A helical minibinder for dihydroneopterin aldolase

The target is dihydroneopterin aldolase, a folate biosynthesis enzyme, from Colibacter massiliensis. All structures and outcomes described here come from computer prediction, and none has been measured by experiment.

Target sequence: MDEILITGLTFQGYHGCLPEERKAPQPFIIDLALRLDLSAAAATDDLTNTVDYDKVCLITAAVVEGIPRNLIETVASSVCDALLREFAPLASVAVTLHKPQAPVRRNFSDIAVHMERVRHE

Starting design: SEEEELDEKMKKILYAIMEILQEMIIKLIAELSKIEAKSVDDKEKKKKIKELKDMIAAARKMIREIFKLLQ

The starting design is a 71-residue binder with two helices. On the first, Met18, Glu19 and Gln22 gather around Ile67 in a target loop, and Gln22 hydrogen-bonds to its backbone. Further along, the binder's Ile26, Ile29 and Ser33 lie against a target helix bearing Lys55, Leu58 and Ile59. On the second helix, Ile63 also meets Ile67, while Phe67 rests on the target's Arg22 and Pro68. Salt bridges join the binder's Glu19, Glu23, Lys27 and Arg60 to the target's Arg69, Arg85, Glu86 and Glu65, respectively.

Each trial makes one or more swaps in the template, meaning the best design so far, and is judged against it.

Trial 1. With E19D, in the first helix, computed binding goes down. Aspartate keeps both the contact with the target's Ile67 and the salt bridge to its Arg69, so the contacts alone do not explain the loss. A side chain one carbon shorter may reach the same partners with poorer geometry.

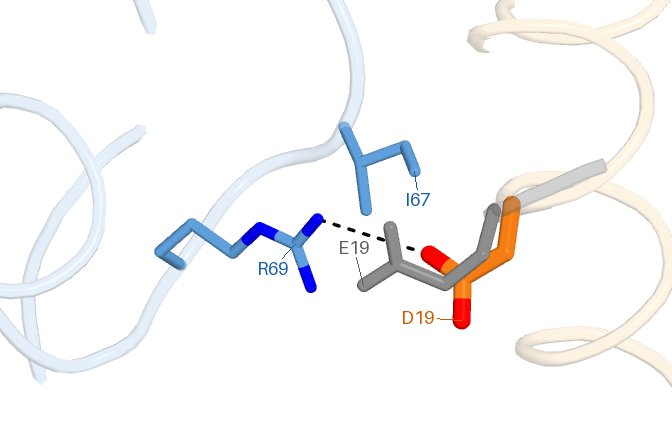
E19D beside the target's Ile67 and Arg69, with the old side chain in gray, the new one in orange and target residues in blue. These views use one predicted model apiece and draw its polar contacts as dashes; the text counts only contacts that most of the models share.

Trial 2. Q71Y, at the binder's C-terminus, scores below the template. Glutamine only grazes the target's Arg22, whereas tyrosine lies against it and forms a hydrogen bond. The added contact does not account for the result, though fixing two mobile side chains in place may cost more than it returns. Gln71 stays.

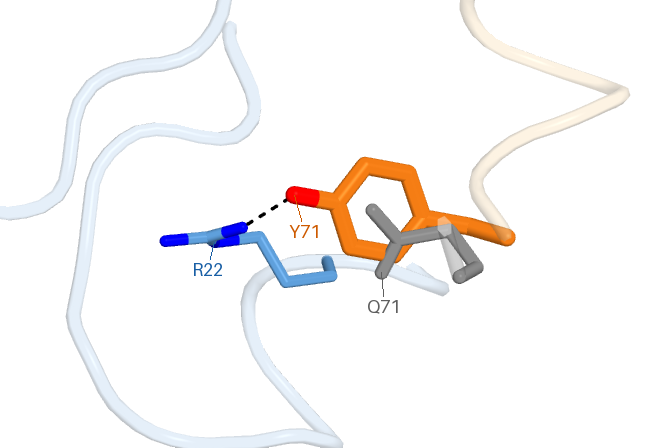
Q71Y with the target's Arg22.

Trial 3. F67Y, in the second helix, leaves computed binding essentially unchanged. Phenylalanine touches the target's Arg22 and Pro68, while tyrosine keeps only Pro68. The added hydroxyl finds no hydrogen-bond partner on the target, and the contact with Arg22 appears dispensable. The template retains Phe67.

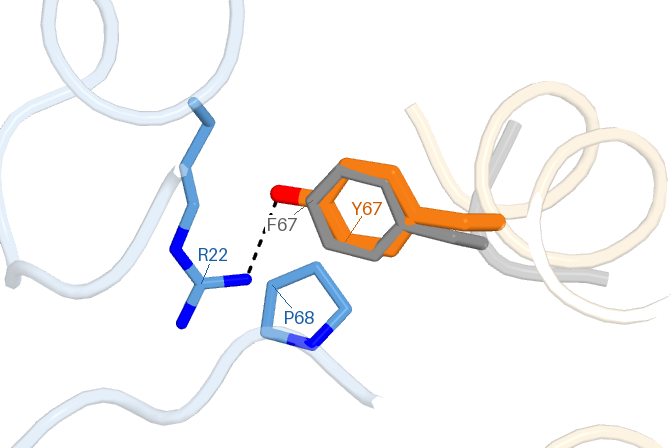
F67Y with the target's Arg22 and Pro68.

Trial 4. I29F, in the first helix, is predicted to destabilize the complex. Isoleucine sits against the target's Leu58 and Ile59, whereas phenylalanine keeps Leu58 but trades Ile59 for Ala62. Both side chains are hydrophobic, so shape is the likely issue: a broad, flat ring may fit this patch less well than a compact, branched group.

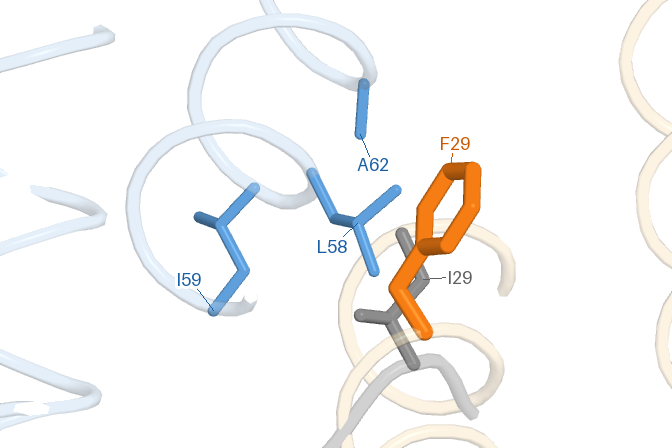
I29F among the target's Leu58, Ile59 and Ala62.

Trial 5. I35V, A37M and F67H are made together, and the modelled interface improves. Position 35 stays clear of the target before and after. Met37 reaches the target's Leu47 and Asp52, where alanine had no lasting contact. His67 keeps Pro68, adds Tyr14 and hydrogen-bonds to the backbone of the target's Arg22, and the binder's Tyr15 gains a hydrogen bond to that arginine too. Methionine's reach and histidine's polar ring could both help, but their contributions cannot be separated. All three swaps enter the template.

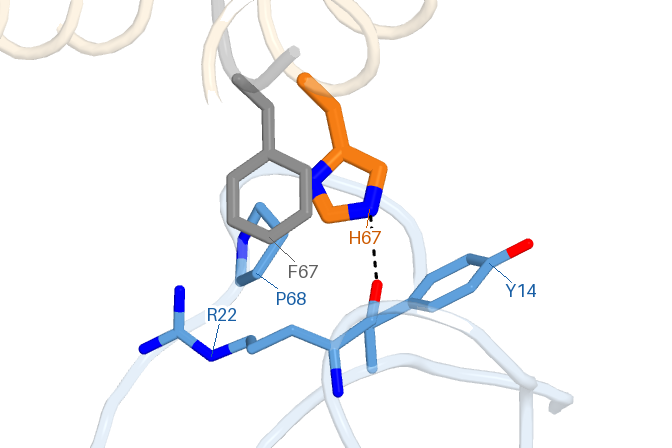
F67H with the target's Tyr14, Arg22 and Pro68.

Trial 6. Combining M18R, E23R and L32H sends computed binding sharply down. Arg18 still touches the target's Ile67 but brings a positive charge near its Arg69. Arg23 faces the target's Arg85, replacing a salt bridge with a pairing of like charges. His32 gives up leucine's light touch on Lys55. The binder's Tyr15 also loses hold of Arg22 and Ile67, and its Ile29 leaves Ile59. Repulsion is a plausible cause, although no swap is tested alone.

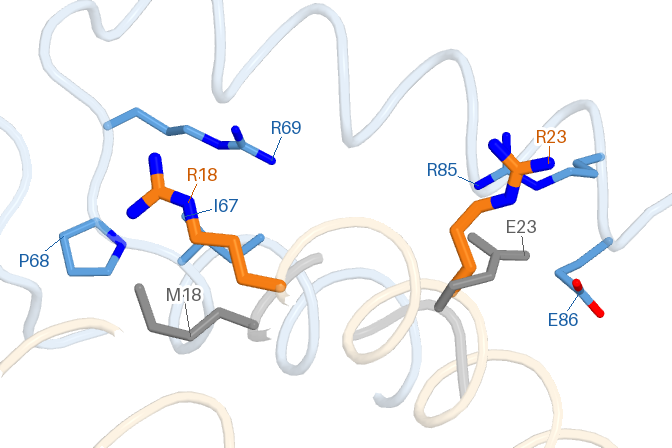
M18R and E23R near the target's Ile67, Pro68, Arg69, Arg85 and Glu86.

Trial 7. The set I25N, I26G and A30V scores far below the template. Beforehand, Ile26 rests against the target's Ile59 and Glu86, while Ile25 and Ala30 brush its Ala62 and Glu86, respectively. Afterwards the binder cannot be placed reliably, so no new contacts can be described. Stripping hydrophobic side chains from the middle of the first helix probably matters, and glycine and valine may also weaken the helix itself.

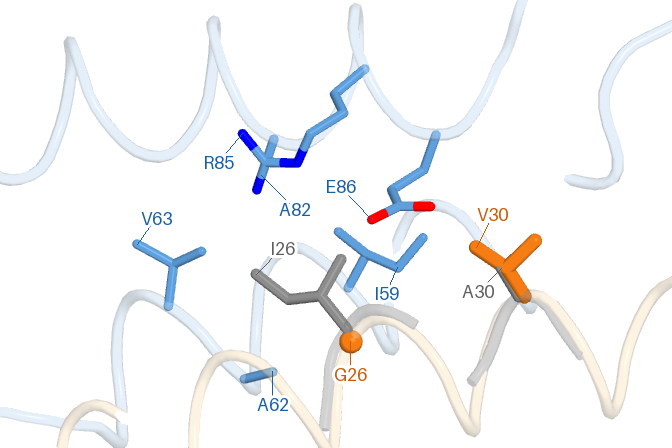
I26G and A30V with the target's Ile59, Ala62, Val63, Ala82, Arg85 and Glu86.

Trial 8. Under Y15F, Q22V and E36N, the modelled interface deteriorates. Phe15 stays on the target's Ile67 but lacks the hydroxyl that bonded to Arg22. Val22 cannot replace glutamine's hydrogen bond to the Ile67 backbone and only skims the surface. Asn36 loses the salt bridge that glutamate had formed with the target's Lys55. Elsewhere, the binder's Glu19 and His67 lose polar links, while its Met18, Ile25 and Ile29 gain packing. That packing seems too little to repay the lost polar interactions.

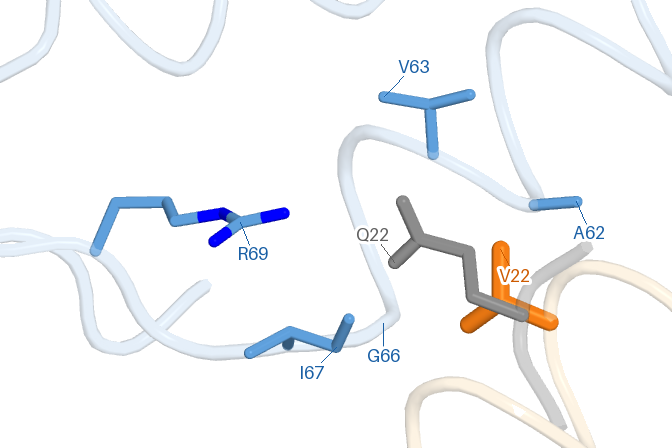
Q22V beside the target's Ala62, Val63, Gly66, Ile67 and Arg69.

Trial 9. E19V is predicted to destabilize the complex. Valine still touches the target's Ile67 but cannot form a salt bridge with Arg69. The binder's Tyr15 moves its hydrogen bond from Arg22 to Arg69, and its Glu36 ends up near the target's similarly charged Asp54. Since aspartate also fares worse here, position 19 appears to benefit from both the charge and the length of glutamate.

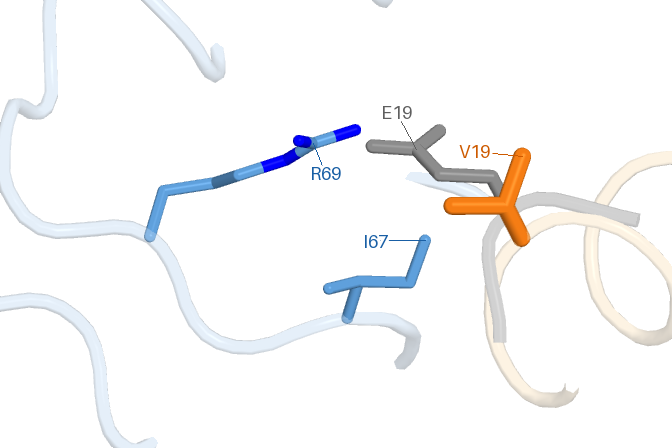
E19V with the target's Ile67 and Arg69.

Trial 10. With Q22M, L32G and S33L, computed binding goes down steeply. Met22 spreads over the target's Val63, Gly66 and Ile67 but forfeits the backbone hydrogen bond. Gly32 loses a faint contact with Lys55, and Leu33 adds Leu58 to serine's contact with that lysine. The binder's Tyr15 lets go of Arg22 and Ile67, and its Glu36 no longer pairs with Lys55. Extra hydrophobic contact again fails to offset polar losses, though a glycine within the helix may share the blame.

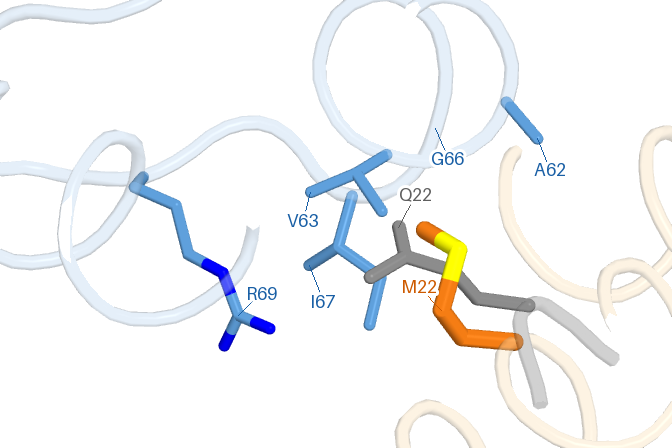
Q22M beside the target's Ala62, Val63, Gly66, Ile67 and Arg69.

Trial 11. K27A, I29F and Q71H together score far below the template. Ala27 escapes the nearby positive charge of the target's Arg85 but loses both packing and a salt bridge with Glu86. Phe29 again exchanges Ile59 for Ala62, while His71 touches Arg22 as glutamine does. The binder's Ile25 gains Ala62, but its Tyr15 and Glu36 lose their partners. I29F is unfavorable alone in the starting design, and the missing salt bridges may deepen the loss.

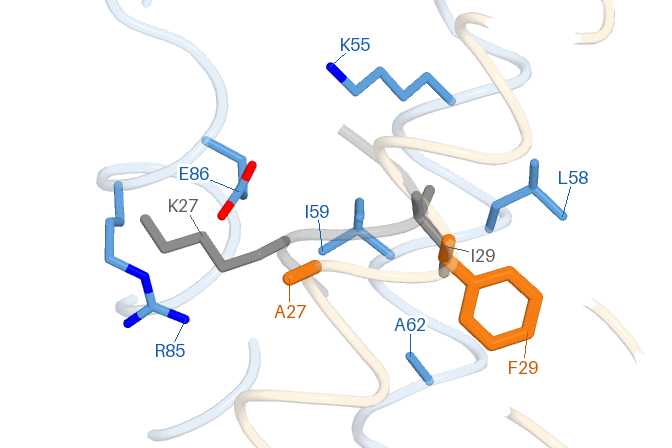
I29F and K27A with the target's Lys55, Leu58, Ile59, Ala62, Arg85 and Glu86.

Trial 12. I63V shortens a side chain in the second helix, and the modelled interface improves greatly. The residue itself makes only glancing contact, with the target's Gly66 and Ile67 before and its Glu65 and Gly66 after. The larger changes lie elsewhere: the binder's Met18, Gln22 and Ile25 now settle against Pro68, Val63 and Ala62, respectively. Glu19 and Gln22 lose their packing with Ile67, and His67 moves its backbone hydrogen bonding from the target's Arg22 to Glu65 and Gly66. Removing one methyl group may let the whole binder seat better. This design becomes the template.

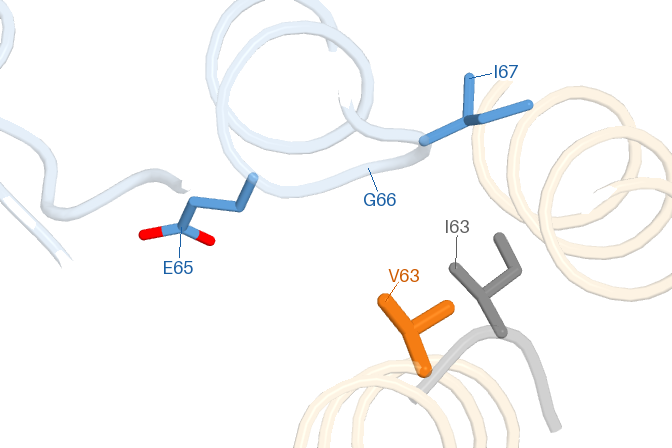
I63V beside the target's Glu65, Gly66 and Ile67.

Trial 13. E36Q, M37F and H67M are predicted to destabilize the complex severely. Gln36 removes a negative charge near the target's Asp52 but reduces the Lys55 salt bridge to a hydrogen bond. Phe37 keeps Leu47 and adds Asp52. Met67 still touches Tyr14 and Pro68 but cannot make histidine's bonds to the backbone of Glu65 and Gly66. The packing gained in trial 12 disappears as the binder's Glu19 and Gln22 return to Ile67. Either polar loss could contribute.

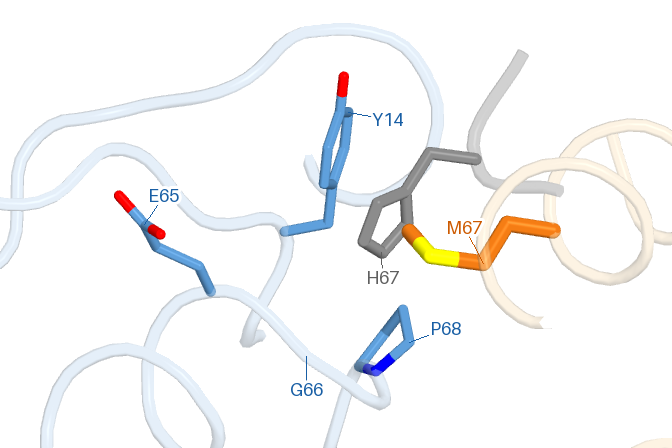
H67M with the target's Tyr14, Glu65, Gly66 and Pro68.

Trial 14. After E2N, K11V and S39K, computed binding holds about level. Positions 2 and 11, early in the first helix, do not engage the target in either form. Lys39, in the loop between the helices, forms a salt bridge to the target's Asp46 where serine had no partner, and the binder's Glu19 and Gln22 regain contact with Ile67. An exposed bridge at the rim may be worth little in competition with water. None of these swaps is kept.

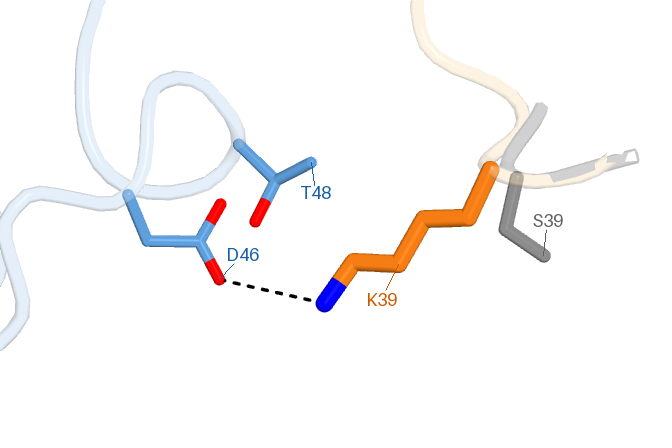
S39K near the target's Asp46 and Thr48.

Trial 15. I29V scores on a par with the template. Valine preserves isoleucine's contacts with the target's Lys55, Leu58 and Ile59. The binder's Met18, Glu19 and Gln22 pick up contacts along the target's surface, while Tyr15 loses its bond to Arg22. Set beside I29F, this suggests that the patch accepts a smaller branched side chain more readily than a ring. Ile29 stays.

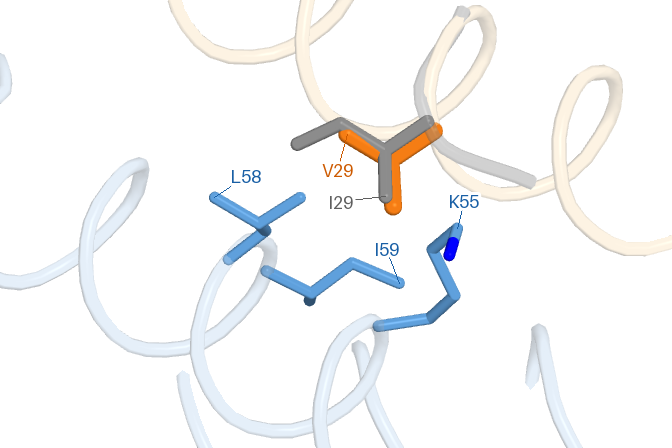
I29V against the target's Lys55, Leu58 and Ile59.

Trial 16. With E36M, near the end of the first helix, the modelled interface deteriorates markedly. Glutamate forms a salt bridge with the target's Lys55 despite lying near Asp52, whereas methionine merely grazes the lysine. Because this swap stands alone, it is the clearest evidence that the attraction outweighs the nearby repulsion. It also fits the losses in the trials containing Asn36 and Gln36.

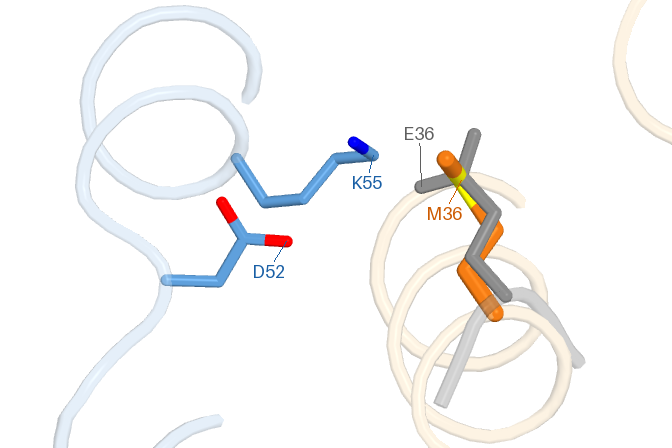
E36M with the target's Asp52 and Lys55.

The best design overall is the template from trial 12, carrying I35V, A37M, I63V and F67H. It scores far above the starting design, and its interface is predicted with confidence.

Final design: SEEEELDEKMKKILYAIMEILQEMIIKLIAELSKVEMKSVDDKEKKKKIKELKDMIAAARKMVREIHKLLQ

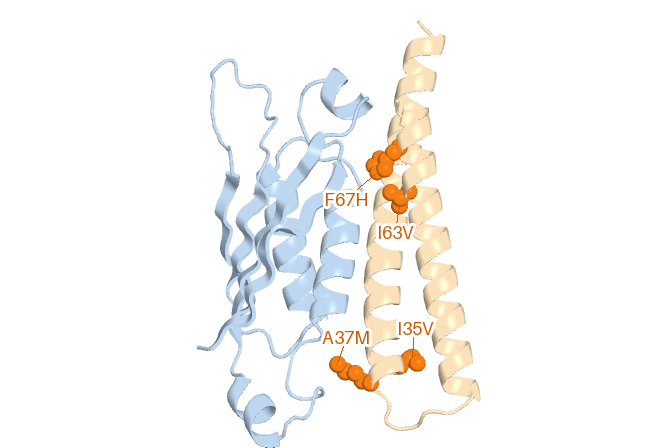
The final complex, with the target in pale blue, the binder in pale orange and the side chains that differ from the start as orange spheres.

For this target, the predictions favor a hydrophobic strip held between well-matched polar groups. The binder's Ile25, Ile26 and Ile29 cover the target's Ala62, Ile59 and Leu58, with isoleucine or valine suiting position 29. Met18 covers the target's Ile67 and Pro68, and Met37 reaches its Leu47. At binder position 63, valine is strongly preferred to isoleucine, apparently because it lets other residues settle.

Among the charges, single swaps support glutamate at binder positions 19 and 36, facing the target's Arg69 and Lys55. Combined swaps suggest keeping the binder's Glu23 opposite Arg85 and its Lys27 opposite Glu86, while Arg60 pairs with Glu65 but goes untested. Similarly indirect evidence favors the binder's Gln22 and His67, which hydrogen-bond to the target's backbone from Glu65 to Ile67, and its Tyr15, which bonds to Arg22.

The predictions argue against positive charge facing the target's Arg69 and Arg85, glycine within the first helix, phenylalanine at binder position 29 and tyrosine at 71. Above all, they discourage trading an established salt bridge or backbone hydrogen bond for more hydrophobic surface.